# Side-chain swaps in a minibinder against arsenate reductase

The target is an arsenate reductase from Actinomycetes, or possibly one domain of it. The binding site takes in a stretch of β-sheet, a neighbouring helix and the tail that follows that helix.

Target sequence: MEWAPAECTLPTEERPLRTAEFDELFASALRGLERVGPTHLRLILEGGEQAEQTARDLATRETGCCSFFSFTCTPGGEGLALDIEVPAVHVKVLDGLAVRAIEAAPRIAS

Starting minibinder, 89 residues: GPDPDDASLAIMAVVRLADGNLAIRFRMRVGDRVFREVIEVTREQARDPRELMDPISAALLEPLIEAYGERAGRDLNVRFRDRQIRAAQ

Co-folded model of the target and the binder:
């Protein structure tokens, strides 16, 4: 099960690089993670200009590659909220992303 | 060989998956070594520490063998599992 499904237009050789960029964001900035629903994953990222810029850049590039993603970045008092939504047919993509996030980000343990 | 009394377990993260199962990241510390794994479990398995230790022990087997060799790694895995189950009673 790939977290970058077939309708994603990213060339195969670039998919490992994109995965590493998300892993770096998770490792450096991820503070919280909530599965709001089957089609909706919310990440709480440590605030700061670097993390916010990285998140917006990744969201923009991922939407260009995989148009089924909807990313919403919302700065706030708790840091940056990144809401990721997919159509129901792609809920397994969010599962893969969620697992990758908890693999990369030891800081979200209570 | 390695001593299970110097080992500890911590749950580091839990997230719900679309089907209602849980993905769990845990850490086993043995002296100065740290082992980190992610497992997928049913909600039923997660409710009972004894049931939860089965997939945890399964995920730790290969890493422990790699770190300590087949005999010592398997022995530590079994003794640690048994110790965690006894502690949950």
């Amino acid at each position: 099960m790939e977290w970058a499904p077939a309708e994603c237009t990213l060339p195969t050789e670039e998919r490992p690089l994109r995965t590493a960029e998300f892993d770096e964001l998770f490792a450096s900035a991820l503070r919280g993670l909530e599965r709001v629903g089957p089609t909706h994953l919310r990440l709480i990222l440590e605030g700061g200009e670097q993390a916010e810029q990285t998140a917006r850049d990744l969201a923009t590039r991922e939407t260009g590659c995989c148009s089924f993603f909807s990313f919403t970045c919302t700065p706030g008092g708790e840091g940056l909220a990144l809401d990721i939504e997919v159509p129901a047919v792609h809920v397994k993509v969010l599962d893969g992303l969620a697992v990758r996030a908890i693999e990369a980000a030891p800081r979200i343990a209570s | 060989g390695p001593d299970p009394d110097d080992a500890s377990l911590a749950i580091m993260a839990v997230v719900r998956l679309a089907d209602g199962n849980l993905a769990i990241r845990f850490r086993m510390r043995v002296g100065d070594r740290v082992f980190r794994e992610v497992i997928e479990v049913t909600r039923e398995q997660a409710r009972d520490p004894r049931e939860l230790m089965d997939p945890i022990s399964a995920a730790l087997l290969e890493p422990l063998i790699e770190a300590y060799g087949e005999r010592a790694g398997r022995d530590l895995n079994v003794r640690f599992r048994d110790r965690q189950i006894r502690a949950a009673q």

All structures and outcomes here are computed predictions, not measurements, and real binding may differ. Each variant is made from the reference, the best design so far, and compared with it. Swaps are always in the binder, and target residues are identified as such.

## The binder's strands and the target helix

Problem: Val38Arg puts a long, charged side chain on the binder's third strand. How does it compare with the start?

Solution: It is expected to be a much weaker binder. Val38 rests against target Glu103, so arginine might seem to offer a salt bridge, yet the variant has no reliable predicted pose. There may be too little room to place the charge well.

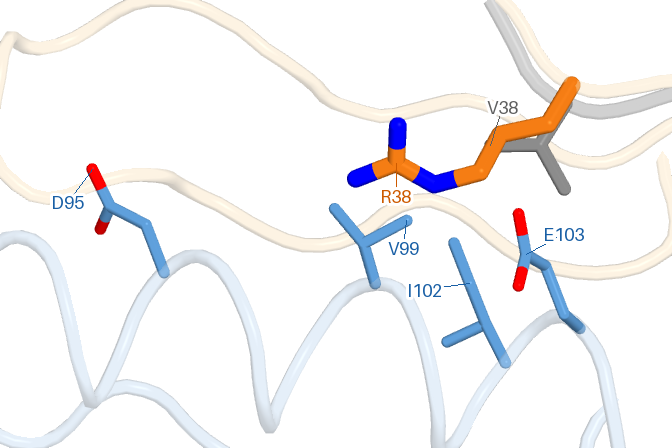
Val38Arg overlaid on the reference pose, with the old side chain gray, the new one orange, and target Val99, Ile102 and Glu103 blue. Here and below, any dashes link polar atoms that lie close in one sampled model; the text follows the consensus of the predictions, so the two can differ.

Problem: What follows from Ala13Trp, which replaces a methyl group on the first strand with a large aromatic side chain?

Solution: The calculation favors it, and it becomes the reference. Alanine touches target Ile102 and Ile108. Tryptophan gives up the latter but spreads across target Leu30, Arg31, Gly32, Leu33, Ile102 and Ala105. The gain probably comes from covering this largely nonpolar patch between sheet and helix.

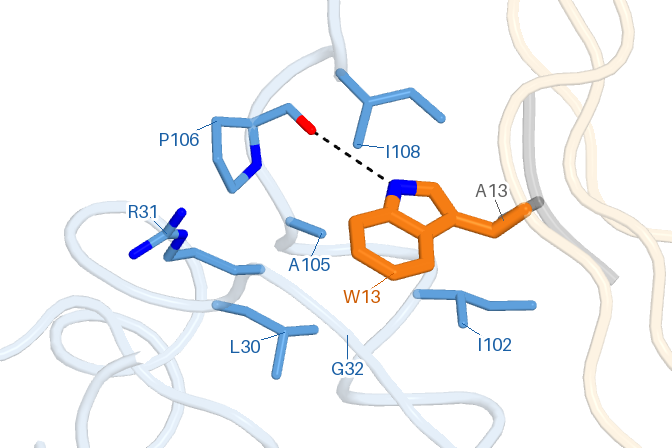
Ala13Trp with target Leu30, Arg31, Gly32, Ile102 and Ala105.

Problem: Arg25Ala trims a side chain on the second strand. What is the effect?

Solution: Binding is predicted to be much weaker. Arg25 lies against target Ile102 and Glu103 and hydrogen bonds to the backbone of target Ile102 and Ala105. With alanine, the binder cannot be placed with confidence. Arginine likely anchors it through the carbonyl oxygens exposed where the helix ends.

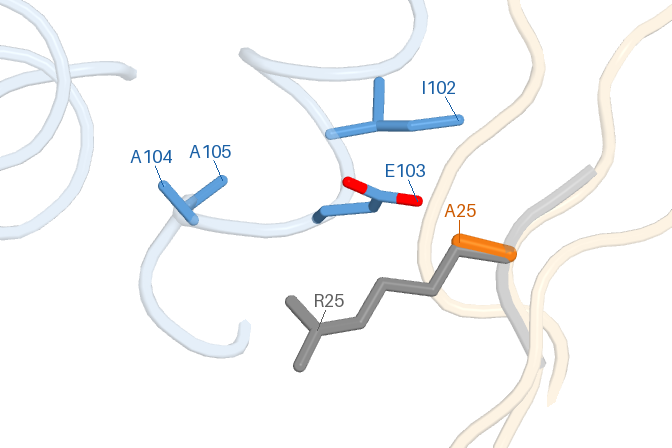
Arg25Ala on the reference pose, with target Ile102, Glu103 and Ala105.

## The loop after the first strand, and the adjoining sheet

Problem: How does Arg16His/Ala18Ile, in the first strand and the loop beyond it, fare?

Solution: It is strongly disfavored by the calculation. In the reference, Arg16 touches target Arg35 and Ala18 touches target Val91, while their backbones hydrogen bond to target Arg35 and Asp95, respectively. The variant has no dependable pose. Branched isoleucine could strain the loop, but either swap may be responsible.

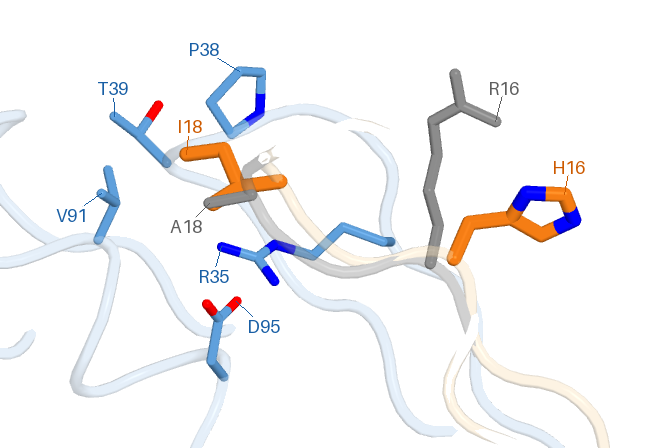
Arg16His/Ala18Ile on the reference pose, with target Arg35, Val91 and Asp95.

Problem: Ala18His/Arg36Tyr places rings in that loop and on the third strand. What results?

Solution: The variant is expected to be a stronger binder, and both swaps join Trp13 in the reference. His18 keeps alanine's contacts, lies against target Lys92 and Asp95, and adds a hydrogen bond to that aspartate. Arg36 holds a positive charge near target Arg107, whereas Tyr36 packs against it. Both the added bond and the relief of repulsion may contribute.

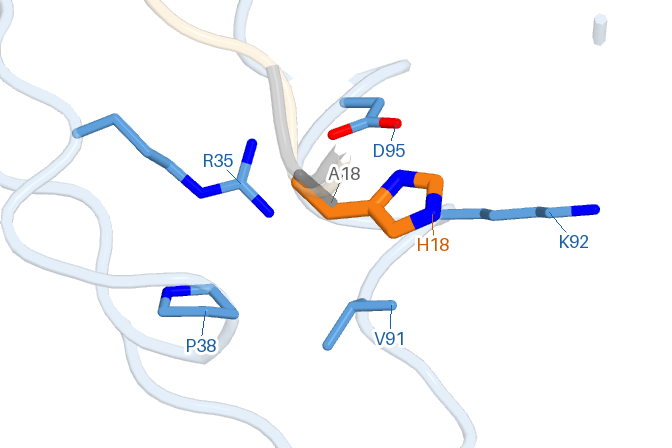
Ala18His with target Val91, Lys92 and Asp95.

Problem: Val15Leu/Arg25Lys preserves the chemical class of a residue on each of the first two strands. How does it compare?

Solution: The calculation heavily disfavors it, and the binder adopts a different pose. Leu15 adds target Val99 to valine's contacts with target Leu33, Ala98 and Ile102. Lys25 forms a salt bridge with target Glu103 but lacks arginine's hydrogen bonds to the target backbone. Losing those bonds is a plausible cause, although the larger leucine could also displace the binder.

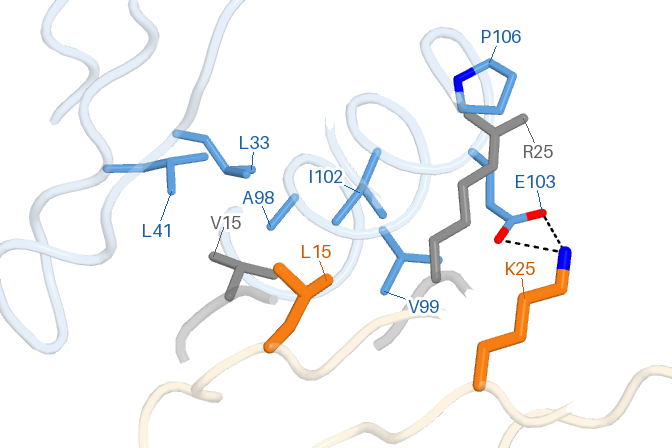
Val15Leu/Arg25Lys with target Leu33, Ala98, Val99, Ile102 and Glu103.

Problem: What happens when His18Met gives the loop a flexible, nonpolar side chain?

Solution: A much weaker binder is expected, and no convincing pose emerges. Methionine cannot reproduce histidine's side-chain hydrogen bond to target Asp95. Alanine lacks that bond too and still docks, so methionine's length or shape probably also fits poorly beside target Val91 and Lys92.

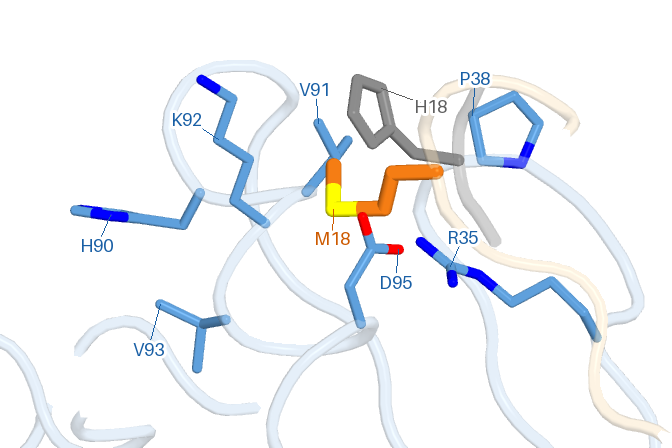
His18Met on the reference pose, with target Val91, Lys92 and Asp95.

Problem: Ile24Trp/Tyr36Trp enlarges residues on the second and third strands. What does this do?

Solution: The variant is disfavored by the calculation. Position 24 only grazes target Ile102 with either residue, and Trp36 leans on target Arg107 as tyrosine does. Binder Arg25 now touches that arginine as well. These contacts do not clearly explain the decline.

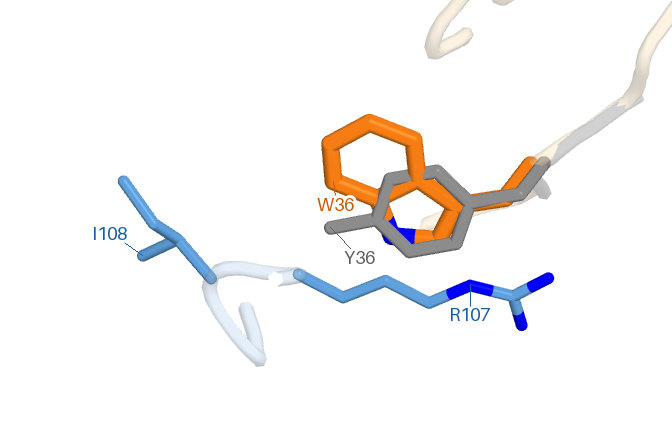
Tyr36Trp with target Arg107 and Ile108.

## The first strand and its surroundings

Problem: Val15Asn puts an amide on the first strand with little change in size. What is the outcome?

Solution: Predicted binding is far weaker, with no reliable pose. Val15 sits among target Leu33, Ala98 and Ile102, all nonpolar. Asparagine would presumably have to shed water there without finding hydrogen-bond partners in return.

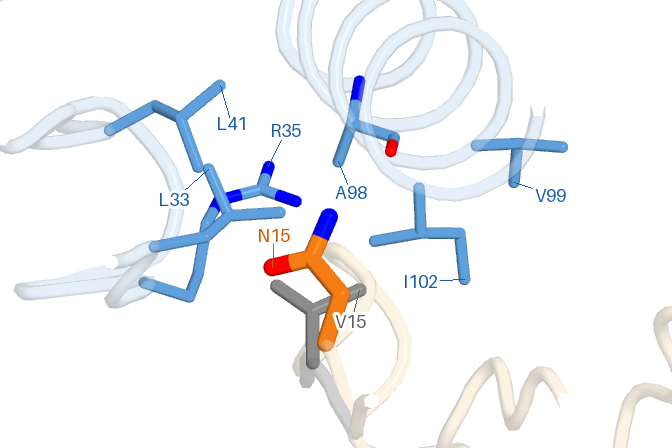
Val15Asn on the reference pose, with target Leu33, Ala98 and Ile102.

Problem: Trp13Phe/Arg27Asp shrinks a ring on the first strand and reverses a charge on the second. How does it fare?

Solution: It is favored by the calculation, and both swaps carry forward. Phe13 reaches the same target residues as tryptophan. Arg27 has no consistent partner, whereas Asp27 touches target Ile108 and hydrogen bonds to its backbone. Elsewhere, binder Arg25 gains a bond to the backbone of target Pro106, and binder Val34 meets target Arg107 and Ile108, while Val15 loses target Ile102. A firmer hold on the tail may explain the gain, but neither swap can be credited alone.

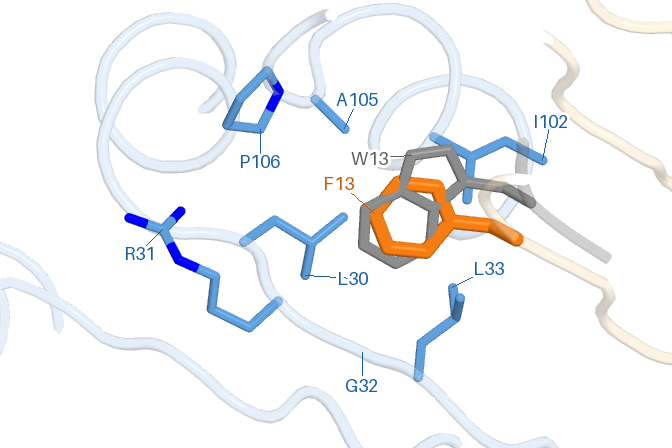
Trp13Phe with target Leu30, Arg31, Gly32, Leu33, Ile102 and Ala105.

Problem: What is the effect of removing a first-strand charge with Arg16Leu?

Solution: Binding is expected to be about the same, so the reference keeps Arg16. Leucine still lies against target Arg35 and bonds to it through the binder's backbone. Arginine's additional hydrogen bond to that residue's backbone disappears, as does the contact of Phe13 with target Leu33. Main-chain pairing seems to matter more here than charge.

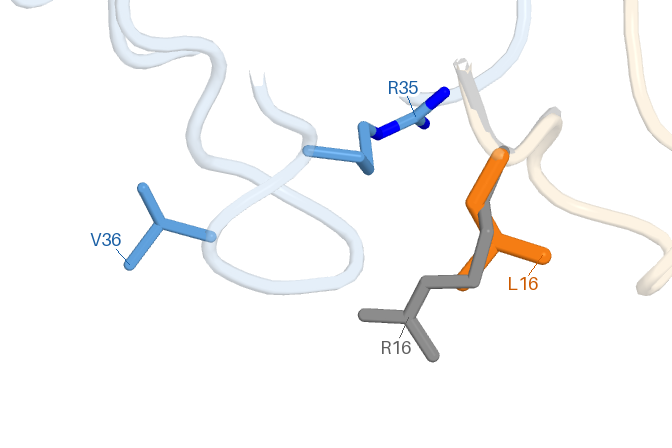
Arg16Leu with target Arg35 and Val36.

Problem: Phe13Ala restores the starting residue at this first-strand position. How does it behave in the current reference?

Solution: It is expected to be a weaker binder. Of the patch under the ring, alanine reaches only target Ile102. Binder Met12 loses target Ile108, and Arg25 loses its bonds to target Ala105 and Pro106. New packing of Val15 on target Ile102 and Arg25 on target Pro106 apparently fails to compensate. The ring may both cover the patch and steady its neighbours.

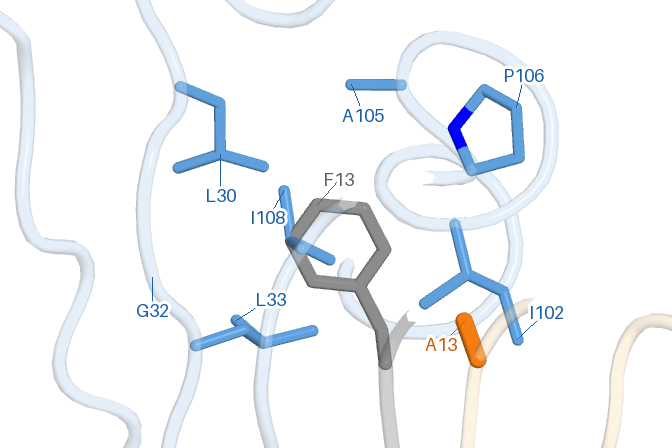
Phe13Ala with target Leu30, Gly32, Leu33, Ile102 and Ala105.

Problem: Val15Arg/His18Arg adds positive charge to the first strand and its loop. What follows?

Solution: The calculation strongly disfavors the pair and finds no trustworthy pose. Target Asp95, the partner of His18, might attract an arginine, but a long side chain need not fit where a compact ring does. Arg15 would also bring charge against nonpolar target Leu33 and Ala98, where valine sits. Either mismatch could be enough.

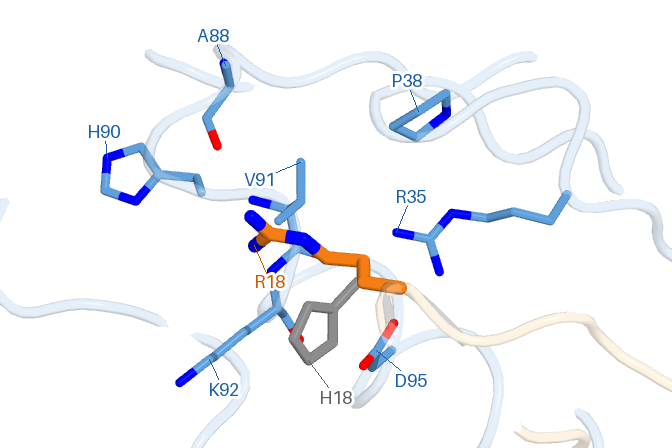
His18Arg on the reference pose, with target Val91, Lys92 and Asp95.

Problem: What does Phe13Lys/Tyr36Leu do by replacing rings on the first and third strands?

Solution: It is predicted to bind much more weakly, in a shifted pose. Lys13 leaves phenylalanine's patch for target Ile108, and Leu36 loses tyrosine's contact with target Arg107. Although Val15 regains target Ile102, binder Met12, Arg25 and Asp27 each lose an interaction with the tail. Lysine probably suits the nonpolar patch poorly, and leucine lacks a flat face to lay against arginine.

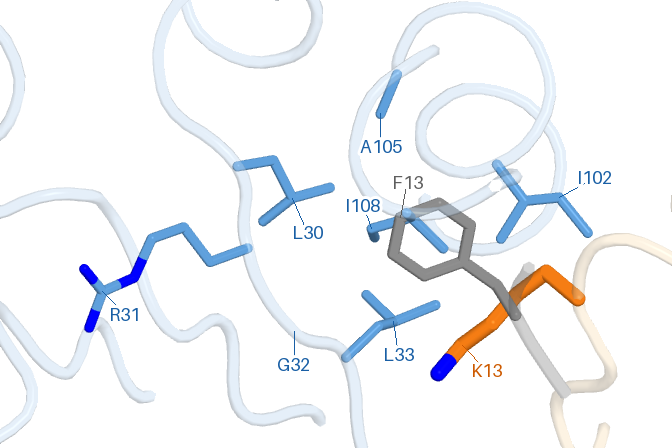
Phe13Lys with target Leu30, Leu33, Ile102 and Ile108.

## Along the target helix and tail

Problem: Ala23Thr adds a small polar branch on the second strand. How does it compare?

Solution: It is sharply disfavored by the calculation. Ala23 only brushes target Val99 and Ile102, yet threonine leaves the binder without a reliable pose. Such light contacts explain little, though the gap may be too tight for a branched residue.

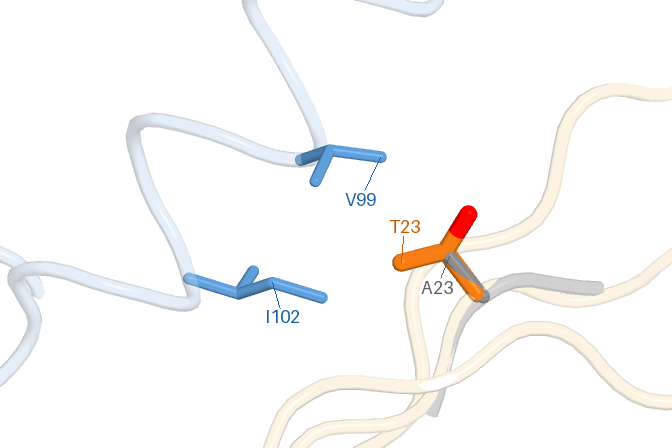
Ala23Thr on the reference pose, with target Val99 and Ile102.

Problem: Val14Tyr/Val38Tyr puts aromatic rings on the first and third strands. What is the result?

Solution: A far weaker binder is expected. Position 14 still only skims target Leu33, while Tyr38 adds target Val99 to valine's contacts with target Ile102 and Glu103. At the tail, the hydrogen bond to target Ile108 passes from Asp27 to Tyr36, and Phe13 gains target Pro106. However, binder Arg29 loses target Ser110, Val34 loses target Arg107, and Arg25 comes near that arginine's like charge. This rearrangement may outweigh the added packing.

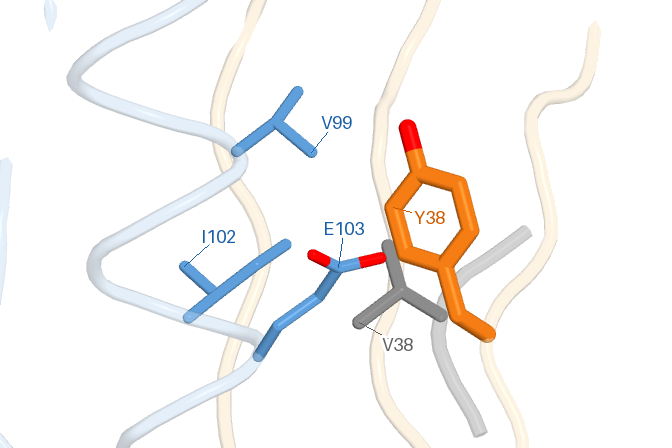
Val38Tyr with target Val99, Ile102 and Glu103.

Problem: How does the second strand respond to the added bulk and reversed charge of Ala23Trp/Arg25Asp?

Solution: The variant is strongly disfavored by the calculation and has no convincing pose. Aspartate cannot donate arginine's hydrogen bonds to the backbone of target Ile102, Ala105 and Pro106, and it may repel target Glu103. Tryptophan may crowd the helix that Ala23 brushes. Both readings agree with the single swaps at these positions.

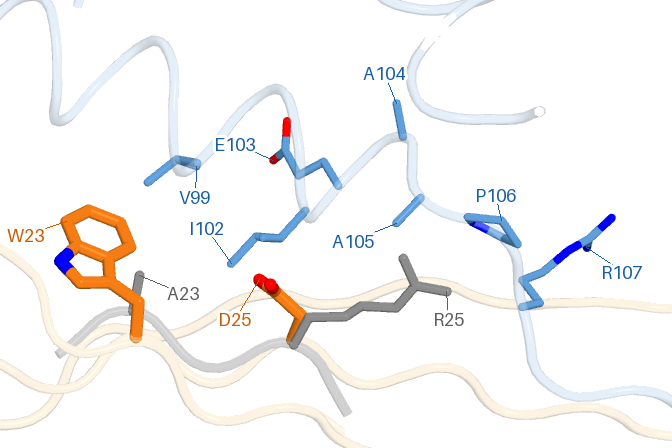
Ala23Trp/Arg25Asp on the reference pose, with target Val99, Ile102, Glu103, Ala105 and Pro106.

Problem: What happens with Leu17Tyr, at the end of the first strand?

Solution: Much weaker binding is predicted. Leu17 rests on target Asp95, and although tyrosine could in principle hydrogen bond to an aspartate, the variant cannot be placed reliably. Its longer, rigid side chain may not fit against the helix.

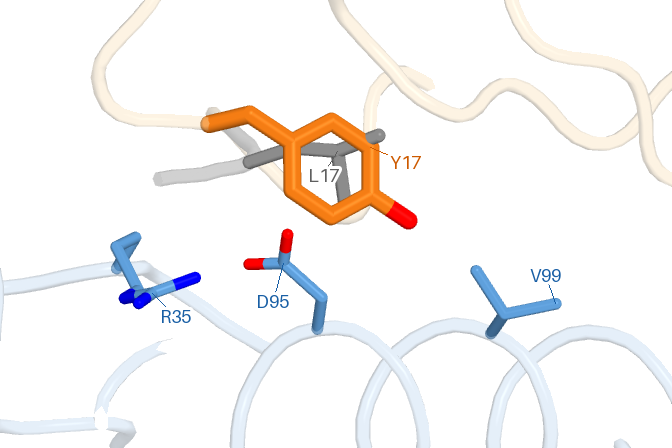
Leu17Tyr on the reference pose, with target Arg35, Asp95 and Val99.

Problem: Leu17His/Asp27Phe introduces rings on the first and second strands. How does it fare?

Solution: The calculation disfavors it by a wide margin, leaving the pose uncertain. Phenylalanine cannot make the side-chain hydrogen bond that joins Asp27 to the backbone of target Ile108. Histidine, like tyrosine, replaces leucine with a ring beside target Asp95. Since earlier designs dock without Asp27, its lost bond is unlikely to be the whole explanation.

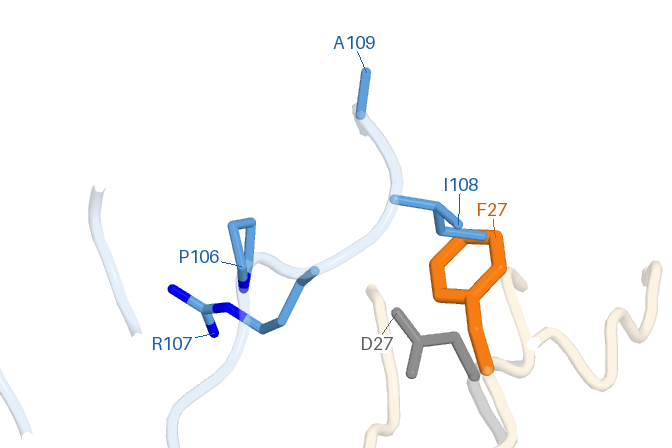
Asp27Phe on the reference pose, with target Pro106, Arg107, Ile108 and Ala109.

## The whole interface

The best design carries Ala13Phe/Ala18His/Arg27Asp/Arg36Tyr and is expected to be a much stronger binder than the start.

Final sequence: GPDPDDASLAIMFVVRLHDGNLAIRFDMRVGDRVFYEVIEVTREQARDPRELMDPISAALLEPLIEAYGERAGRDLNVRFRDRQIRAAQ

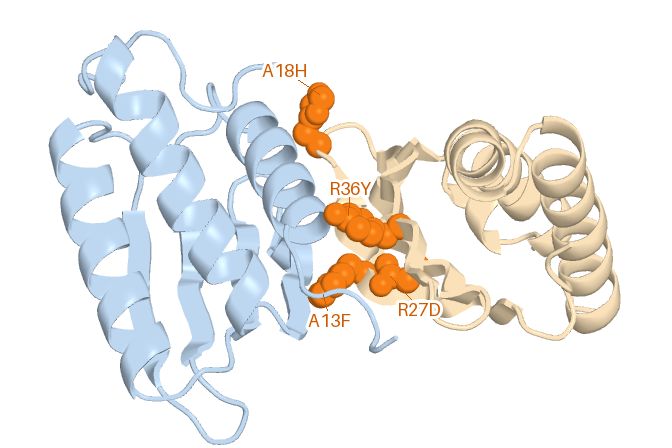
The final complex, with the target pale blue, the binder pale orange and side chains that differ from the start as orange spheres.

Between the target's sheet and helix, the predictions favor nonpolar cover: an aromatic ring at binder position 13 and a compact valine at 15. Beside them, position 16 pairs with target Arg35 through its backbone and accepts arginine or leucine. Near target Asp95, the preferred residues are Leu17 and a hydrogen-bonding His18.

At the end of the helix, the predictions favor Arg25 as a donor to the target backbone. Along the tail they favor Asp27 bonding to target Ile108 and Tyr36 lying against target Arg107, though each arrives together with another swap. Binder Met12, Arg29 and Val34 add packing there.

The disfavored variants suggest avoiding polar or charged side chains in the nonpolar patch, rings at position 17, long side chains at 18, and replacement of Arg25. They also argue for keeping Ala23 and Val38 small, since every variant that enlarges either is predicted to bind much more weakly.